Antibody mutations against the nitrite reductase small subunit of Sphingobacterium

Target (residues unprefixed): MLQWYQVDKTSSYQINQIYEVKAGNHRICIVHDDSGWRAFSRKCPHAGASFVTGWCEGEDLVCSYHRHRFNLNTGKGCSVQGNFIKIYPTRVEDSVLFVGIETSRSFFTQLFK

Starting antibody Fv (heavy chain H:, light chain L:, each numbered sequentially): VH: QVHLQQSGAELMKPGASVKISCKATGYNVILFKMEWVKQRPGHGLEWLGEIFAKAGTIHYNEKFKGKATFTTDTSSNTAYMQLSSLTSEDSAVYYCSRDTMYSPMAYWGQGTSVTVSS VL: DIVMTQATPSIPVTPGESVSISCRSNKSLLDSYGNNKLYWFLQRPGQSPRLLIFRASNRASGVPDRFSGSGSGTAFTLRISRVEAADVGIYFCLQSLELPYTFGAGTKLELK

Co-folded model of the target and the binder:
Amino acid sequence: MLQWYQVDKTSSYQINQIYEVKAGNHRICIVHDDSGWRAFSRKCPHAGASFVTGWCEGEDLVCSYHRHRFNLNTGKGCSVQGNFIKIYPTRVEDSVLFVGIETSRSFFTQLFK
Amino acid sequence: QVHLQQSGAELMKPGASVKISCKATGYNVILFKMEWVKQRPGHGLEWLGEIFAKAGTIHYNEKFKGKATFTTDTSSNTAYMQLSSLTSEDSAVYYCSRDTMYSPMAYWGQGTSVTVSS
Amino acid sequence: DIVMTQATPSIPVTPGESVSISCRSNKSLLDSYGNNKLYWFLQRPGQSPRLLIFRASNRASGVPDRFSGSGSGTAFTLRISRVEAADVGIYFCLQSLELPYTFGAGTKLELK
């Protein structure tokens, strides 16, 4: 089920700068681009470098390590090997950024099914 | 709000060099590609090249390689283009322009006129 | 280099008319994501160019809905309905599929 976590005021972040942030207990990356807010998994699947040292080129997220590219809309890597990253939904409410992350159903909910 | 403020008009002698500034307001200049464009009457718009300081990349149009040099200064949030060995063919209006995610050249400076006297 | 051709250098119009401006490329402008890397700009007299249309058919922020783009691959059209006096100027297409980026020569829209 999708859980929404508060991150911070939108004014805390400069445009097109990638930040590593906490959303609940999750460490993720965010960027504010010209189309809105993007949230995605923290580590590049290729070598495990944090995307916080990377950058955006058009629709692509570029890892600083070996310049691997991932589409920010789909999370799909450029290579045919099928590498991908998670893309999380975002919303802004009263100038505060929220990120939606899929979590397991609670153990309690599972017991009453 | 994004704004690109270019330096003023330049009257130059042949053989000299000129440096055009493009000060960015409303965003960090290293985080976006900056495009440079030349406009002469009768020659339309010509792309000179681009710099993306965060990525450490510079691409020059081969036609202008060695003529134009791009730099950025993070402390002043300013992009620069230097034109060397000026000739009358360098007399033009020069623009800096910032890309967005969806579009090259979405925001434009006001232009800088360079006139090289004969 | 990709050659961008705007075959019509000038189009005279009467305010209130509709007009179409054509742009062709010598190579398909579709990228691997399915986007046409084709853009339209207006340069009014004495001004910098202004982005009107991105990716062939999307209006840039603040651009009136009487401007619309269409086409794909190698042939593209900018359509202006109900032309106004403020629409006079030179319209350029640009490709960004490959470096160097290249512009069409421009189409001047002028009042009769």

All structures and binding outcomes here are computed predictions, and none has been measured in an assay.

Mutant 1. Does H:F52Q + L:R55K reduce affinity for the target? Prediction: Yes, sharply, so the starting design remains the running best. H:Phe52 in CDR-H2 originally rests against Trp55 and Glu57, and L:Arg55 in CDR-L2 forms a salt bridge with Glu59. The mutant cannot be placed reliably. Lysine retains the positive charge, so losing the ring beside Trp55 seems the likelier cause.

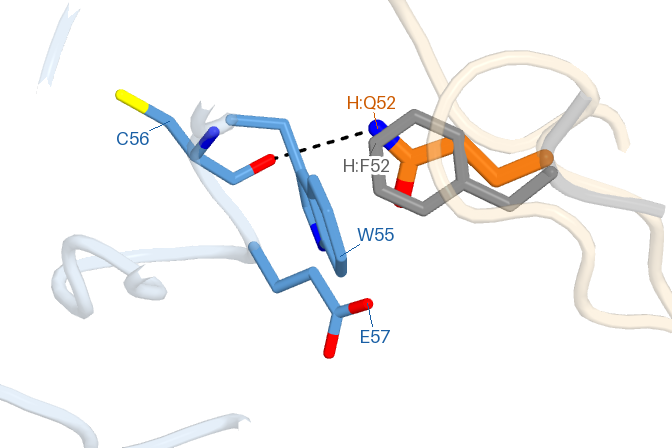
H:F52Q beside Trp55, Cys56 and Glu57, with the old side chain gray, the new one orange and target residues blue. In every panel, a dashed line is a polar contact in that particular model; the text follows the consensus of the predictions, so the two can differ.

Mutant 2. Is H:F32Q + L:R55K likely to harm binding? Prediction: No, it is likely beneficial, and becomes the running best. In CDR-H1, H:Phe32 lies against Ile15 and Asn16, whereas glutamine only grazes Asn16. L:Lys55 keeps the Glu59 salt bridge. H:Leu31 loses its backbone hydrogen bond to Asn16, but H:Arg98 gains a hydrogen bond to Asn16, H:Tyr107 gains one to Asp34, and H:Met101 reaches Asp33. Removing the ring may let CDR-H3 settle closer, though neither mutation is tested alone.

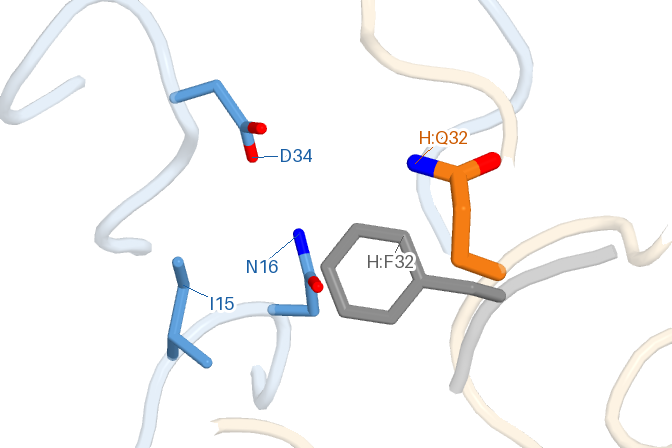
H:F32Q with Ile15, Asn16 and Asp34.

Mutant 3. H:F52Y + H:T100I: keep or toss, binding-wise? Prediction: Toss; binding worsens greatly. H:Tyr52 retains phenylalanine's contacts with Trp55, Cys56 and Glu57 and adds a hydrogen bond to the Cys56 backbone. In CDR-H3, H:Ile100 touches Asp34 as threonine does. However, the pose shifts, H:Met101 leaves Glu59, and H:Tyr102 loses its hydrogen bond to Arg38. These losses may outweigh the new bond.

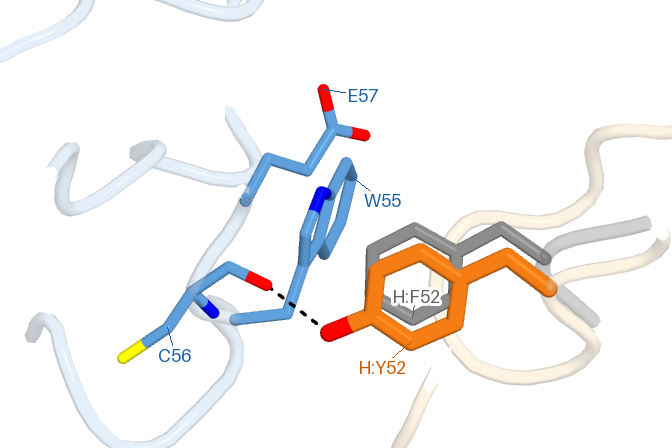
H:F52Y with Trp55, Cys56 and Glu57.

Mutant 4. Is H:L31G + H:M101F worse at binding than the running best? Prediction: Yes, far worse. H:Leu31 in CDR-H1 ordinarily covers Asn16 and Gln17, while H:Met101 nestles among Asp33, Arg38, Gly58, Glu59 and Leu72. No dependable pose emerges for the mutant. Glycine removes a side chain and loosens the loop, and a rigid phenyl ring may fit less well than methionine; either could be responsible.

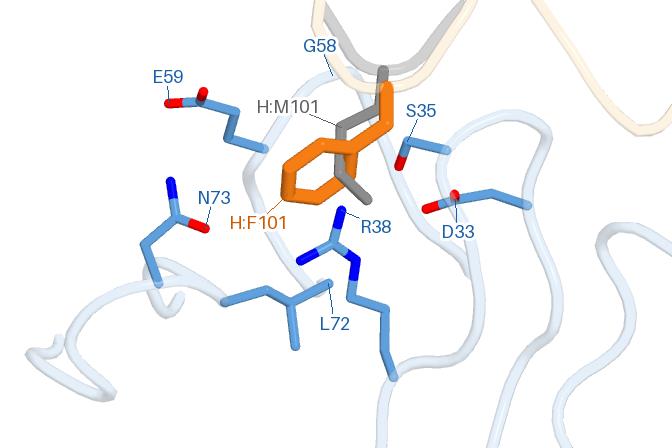
H:M101F with Asp33, Ser35, Arg38, Gly58, Glu59, Leu72 and Asn73.

Mutant 5. Where does H:L31M + H:Y102W stand relative to the running best? Prediction: Behind it in binding. H:Met31 keeps leucine's contact with Asn16 but loses Gln17. H:Tyr102 in CDR-H3 touches Ser35 and Glu59 and hydrogen-bonds to Arg38; tryptophan touches all of them but bonds to Ser35 instead. Thinner coverage by CDR-H1 or the exchanged hydrogen bond could account for the decline.

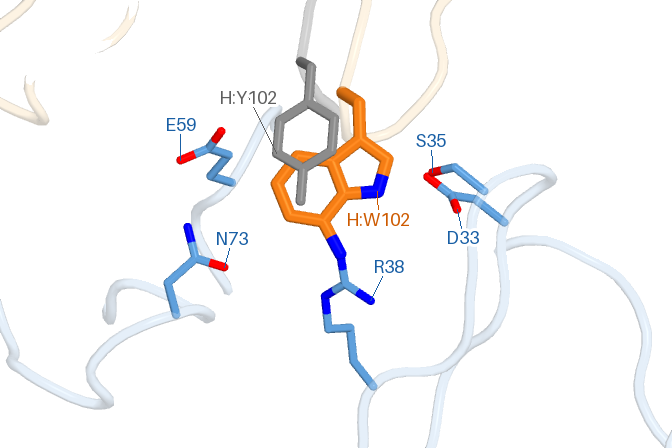
H:Y102W with Asp33, Ser35, Arg38, Glu59 and Asn73.

Mutant 6. Is binding preserved, improved or reduced following H:G26L + H:L31I + H:K54Y? Prediction: Greatly reduced. Beforehand, H:Gly26 in CDR-H1 skims Ile15, H:Leu31 meets Asn16 and Gln17, and H:Lys54 in CDR-H2 lies against Trp55. The mutant's placement is uncertain. Added bulk at H:26 or H:54, or branching nearer the backbone at H:31, might disturb the fit.

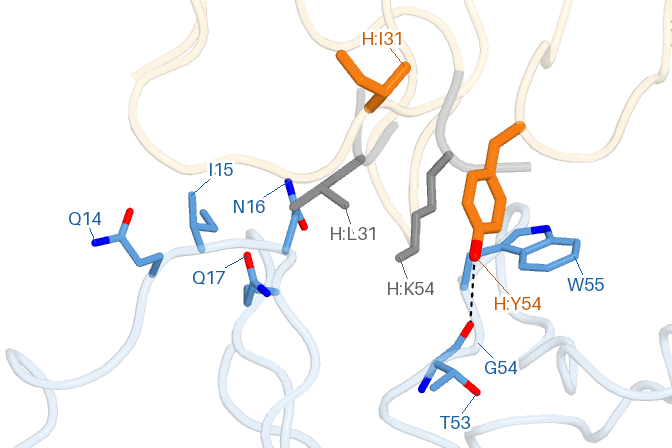
H:K54Y and H:L31I with Gln14, Ile15, Asn16, Gln17, Thr53, Gly54 and Trp55.

Mutant 7. Does H:Y27D + H:N28G + L:Y33M reduce affinity? Prediction: Yes, severely. In the running best, CDR-H1 residue H:Tyr27 brushes Ile15 and Asn16, and H:Asn28 brushes Gln14. L:Tyr33 in CDR-L1 leans on Asp60 and hydrogen-bonds to it. The mutant has no trustworthy pose. Methionine cannot replace that hydrogen bond, and the heavy-chain mutations may unsettle their loop.

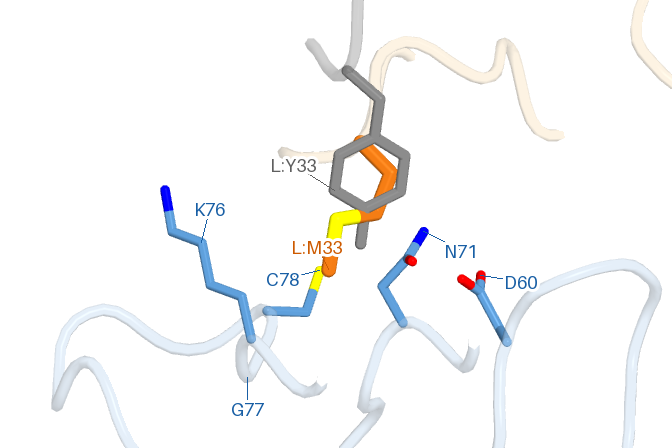
L:Y33M with Asp60, Asn71, Lys76, Gly77 and Cys78.

Mutant 8. Is H:F52V + H:A55W + H:Y102K likely to harm binding? Prediction: Yes, it is likely very harmful. The mutations replace the H:Phe52 ring beside Trp55, the H:Tyr102 hydroxyl near Arg38, and H:Ala55 in CDR-H2, which touches Trp55 and hydrogen-bonds through its backbone to Arg67. No convincing complex results. Valine may be too short, tryptophan too bulky, and lysine repelled by Arg38.

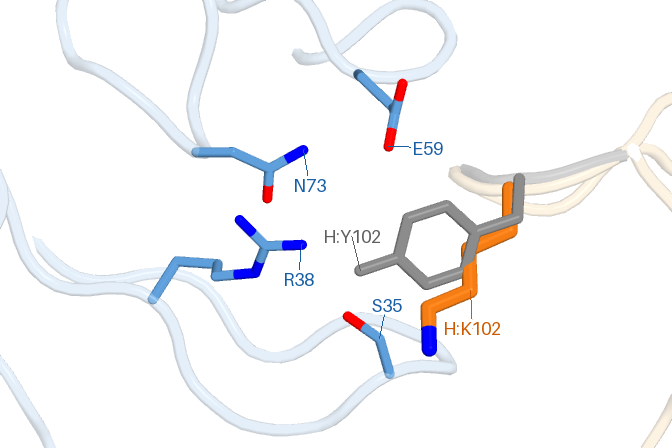
H:Y102K, overlaid on the earlier design's pose, with Ser35, Arg38, Glu59 and Asn73.

Mutant 9. H:F52Y + H:R98Q + H:T100K: keep or toss? Prediction: Toss; binding falls steeply. H:Arg98 in CDR-H3 supplies a hydrogen bond to Asn16 and a salt bridge to Asp34, while glutamine makes no lasting contact. H:Lys100 touches Asp34, like threonine, without replacing the bridge. H:Tyr52 again bonds to the Cys56 backbone. The backbones of H:Met101 and H:Tyr102 gain hydrogen bonds to Asp34 as H:Tyr107 loses its own. The missing arginine is a plausible cause, although H:F52Y also appears in unsuccessful mutant 3.

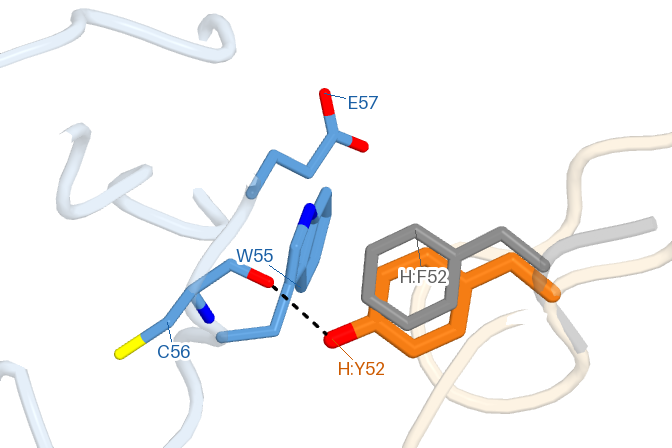
H:F52Y with Trp55, Cys56 and Glu57.

Mutant 10. Is H:M101Y + L:Y33S worse at binding than the running best? Prediction: Yes, it is worse. Compared with methionine, H:Tyr101 keeps Asp33, Arg38, Gly58 and Glu59, adds Ser35 and a hydrogen bond to Asn73, and gives up Leu72. Neighboring H:Tyr102 loses its hold on Ser35, Arg38 and Glu59, perhaps displaced by the new ring. L:Ser33 loses tyrosine's contact with Asp60, probably because it is too short.

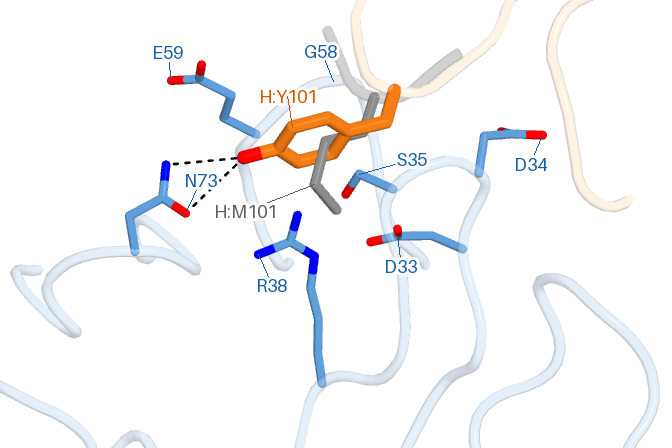
H:M101Y with Asp33, Asp34, Ser35, Arg38, Gly58, Glu59 and Asn73.

Mutant 11. Where does H:A55L + H:Y107N stand relative to the running best? Prediction: Far behind it in binding. The original H:Ala55 sits against Trp55 with its backbone bonded to Arg67, and H:Tyr107 in CDR-H3 hydrogen-bonds to Asp34. The mutant's pose is unresolved. Leucine may crowd the close approach to Trp55, as tryptophan might in mutant 8, and asparagine may fall short of Asp34.

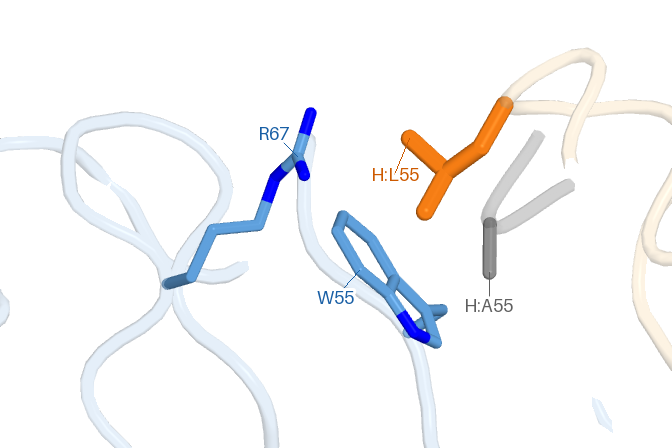
H:A55L with Trp55 and Arg67.

Mutant 12. Is binding preserved, improved or reduced following H:Y27N + H:R98K + H:Y102W? Prediction: Much reduced. At stake are the light touch of H:Tyr27 on Ile15 and Asn16, the links from H:Arg98 to Asn16 and Asp34, and the H:Tyr102 bond to Arg38. The mutant cannot be positioned with confidence. Lysine preserves charge but lacks arginine's broad hydrogen-bonding group, which may be needed to span both partners.

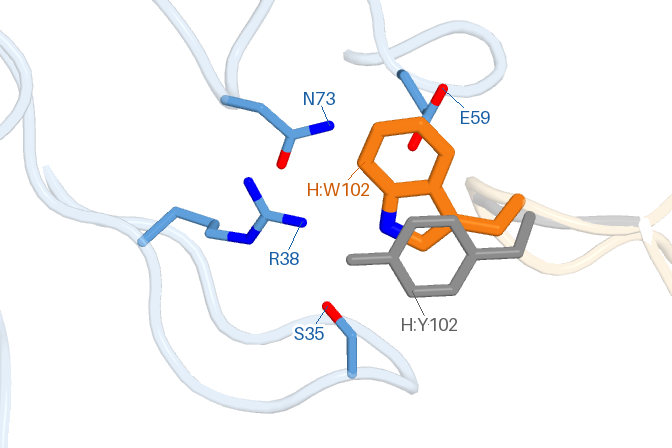
H:Y102W, overlaid on the earlier design's pose, with Ser35, Arg38, Glu59 and Asn73.

Mutant 13. Does H:Y27K + H:N28G + H:Y102M reduce affinity? Prediction: Yes, by a wide margin. H:Tyr27 and H:Asn28 have only glancing contacts with the loop from Gln14 to Asn16, and methionine lacks the hydroxyl that H:Tyr102 offers Arg38. Again no reliable pose appears. Mutants 7 and 12 also lose H:Tyr27 and fare badly, hinting that its ring supports the shape of CDR-H1.

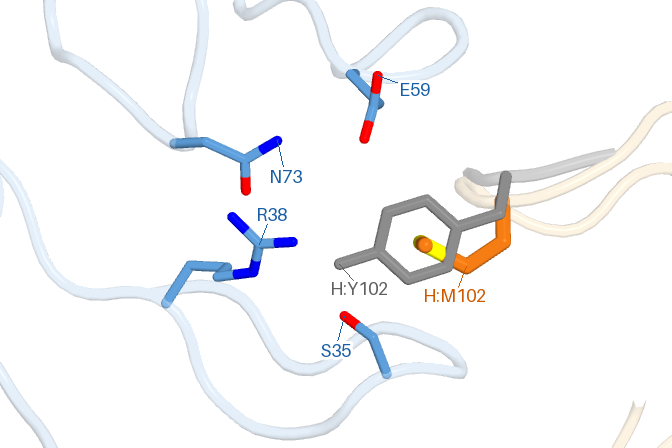
H:Y102M, overlaid on the earlier design's pose, with Ser35, Arg38, Glu59 and Asn73.

Mutant 14. Is H:F52M + L:Y33Q likely to harm binding? Prediction: Yes, it is likely harmful. H:Met52 keeps phenylalanine's contacts with Trp55 and Glu57 but misses Cys56. L:Gln33 hydrogen-bonds to Asn71 in place of Asp60. H:Lys33 in CDR-H1 also loses its salt bridge to Glu57, and H:Tyr107 its bond to Asp34. A flexible chain may brace this strand of the target less well than a flat ring.

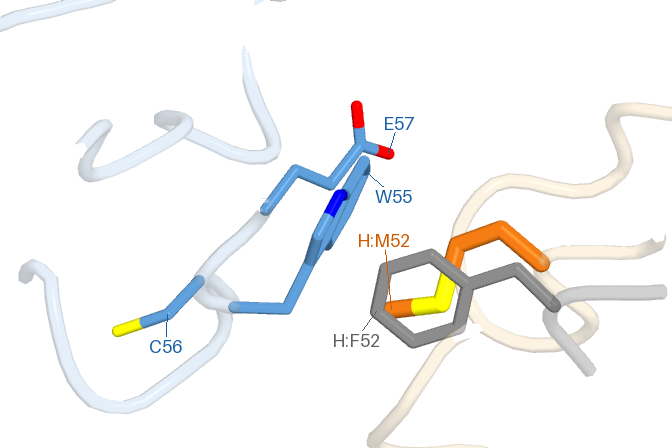
H:F52M with Trp55, Cys56 and Glu57.

Mutant 15. H:N28T + H:M101W + H:Y102I: keep or toss? Prediction: Keep; binding improves, making this the running best. H:Thr28 turns a faint contact with Gln14 into a hydrogen bond. H:Trp101 retains Asp33, Arg38, Gly58 and Leu72, leaves Glu59, reaches Val31, His32 and Cys56, and bonds to Asp33 through its backbone. H:Ile102 touches only Ser35, so tyrosine's bond to Arg38 is dispensable here. The H:Arg98 salt bridge moves from Asp34 to Asp33, and H:Tyr107 replaces H:Thr100 against Asp34. The large indole probably fills its site more fully, perhaps helped by a smaller neighbor, but the mutations share the credit.

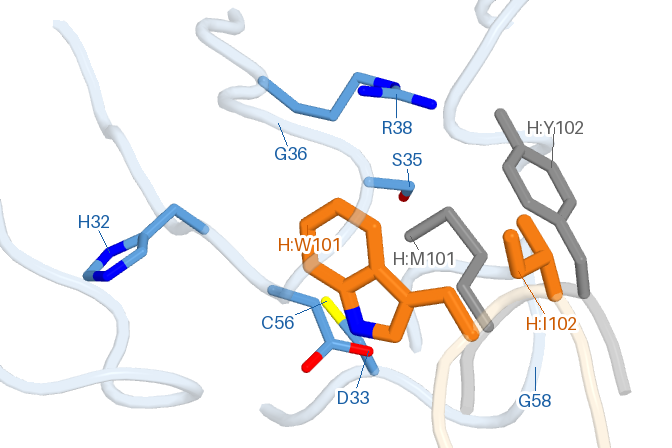
H:M101W and H:Y102I with His32, Asp33, Ser35, Gly36, Arg38, Cys56 and Gly58.

Mutant 16. Is H:Y27M + L:Y33N worse at binding than the running best? Prediction: Yes, much worse. H:Tyr27 grazes Ile15 and Asn16, and L:Tyr33 now only grazes Asp60 and Asn71; their replacements just reach Ile15 and Asn71, respectively. These small changes hardly explain the drop. Elsewhere, H:Trp101 and L:Asn35 gain hydrogen bonds to Glu59, but H:Phe52 leaves Cys56 and the salt bridges of H:Lys33 and H:Arg98 break. The tyrosines may therefore help indirectly, by positioning the loops.

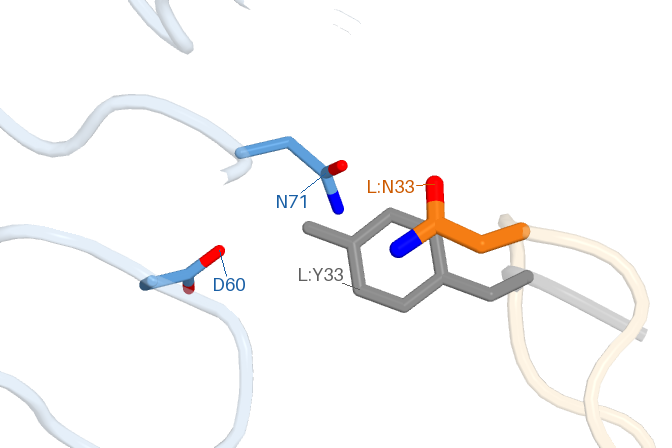
L:Y33N with Asp60 and Asn71.

Mutant 17. Where does H:T28N + H:Q32F + H:W101M stand relative to the running best? Prediction: Far behind it in binding. H:Asn28 keeps the Gln14 hydrogen bond, and H:Phe32 regains its packing on Ile15 and Asn16. H:Met101 holds only Asp33, Gly58 and Leu72 of tryptophan's partners. Earlier contacts return, from H:Leu31 to Asn16 and from H:Arg98 and H:Thr100 to Asp34. However, H:Lys33 loses its salt bridge, H:Phe52 leaves Cys56, and H:Arg98 releases Asn16. This suggests that H:Trp101, H:Gln32 or both matter more than threonine at H:28.

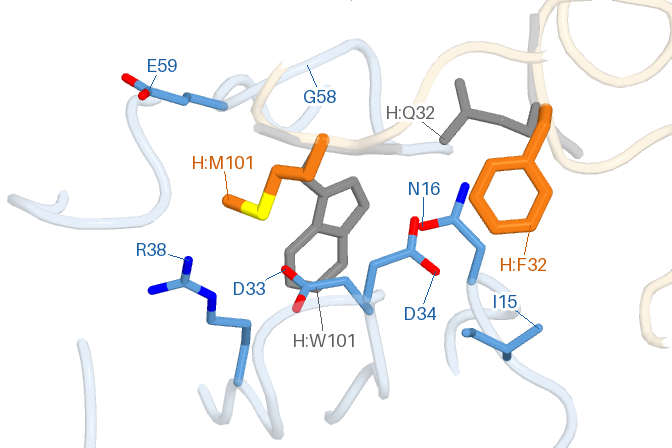
H:W101M and H:Q32F with Ile15, Asn16, Asp33, Asp34, Arg38, Gly58 and Glu59.

The overall best is mutant 15, carrying H:N28T + H:F32Q + H:M101W + H:Y102I + L:R55K. It has a confidently modelled interface and is predicted to bind far better than the starting design.

Final sequence: VH: QVHLQQSGAELMKPGASVKISCKATGYTVILQKMEWVKQRPGHGLEWLGEIFAKAGTIHYNEKFKGKATFTTDTSSNTAYMQLSSLTSEDSAVYYCSRDTWISPMAYWGQGTSVTVSS VL: DIVMTQATPSIPVTPGESVSISCRSNKSLLDSYGNNKLYWFLQRPGQSPRLLIFKASNRASGVPDRFSGSGSGTAFTLRISRVEAADVGIYFCLQSLELPYTFGAGTKLELK

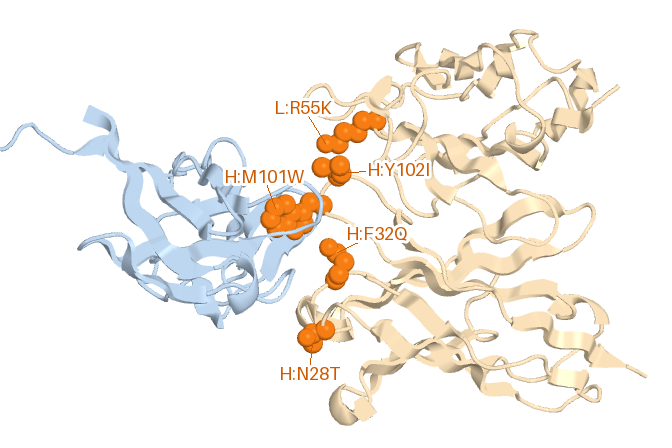
The whole final complex, with the target pale blue, the binder pale orange and side chains that differ from the start as orange spheres.

What does this target want from a binder? Mutations always come in groups here, so preferences at single positions are inferences. The predictions favor tryptophan at H:101, reaching Val31, His32, Cys56 and Leu72, with isoleucine beside it at H:102. They favor positive charges facing the target's acidic residues: H:Lys33 at Glu57, H:Arg98 at Asp33 and L:Lys55 at Glu59. Around Trp55 they favor the plain ring of H:Phe52, the long chain of H:Lys54 and a small H:Ala55 whose backbone meets Arg67. The loop from Gln14 to Gln17 suits polar H:Thr28 and H:Gln32 alongside nonpolar H:Leu31, while Asp34 suits the ring and hydroxyl of H:Tyr107.

The predictions argue against replacing H:Phe52 or H:Arg98, even with close relatives, enlarging H:Ala55, or putting glycine at H:28 or H:31. They also favor leaving H:Tyr27 and L:Tyr33 in place: although both have little direct contact in the final complex, every mutant that replaces either is predicted to bind worse.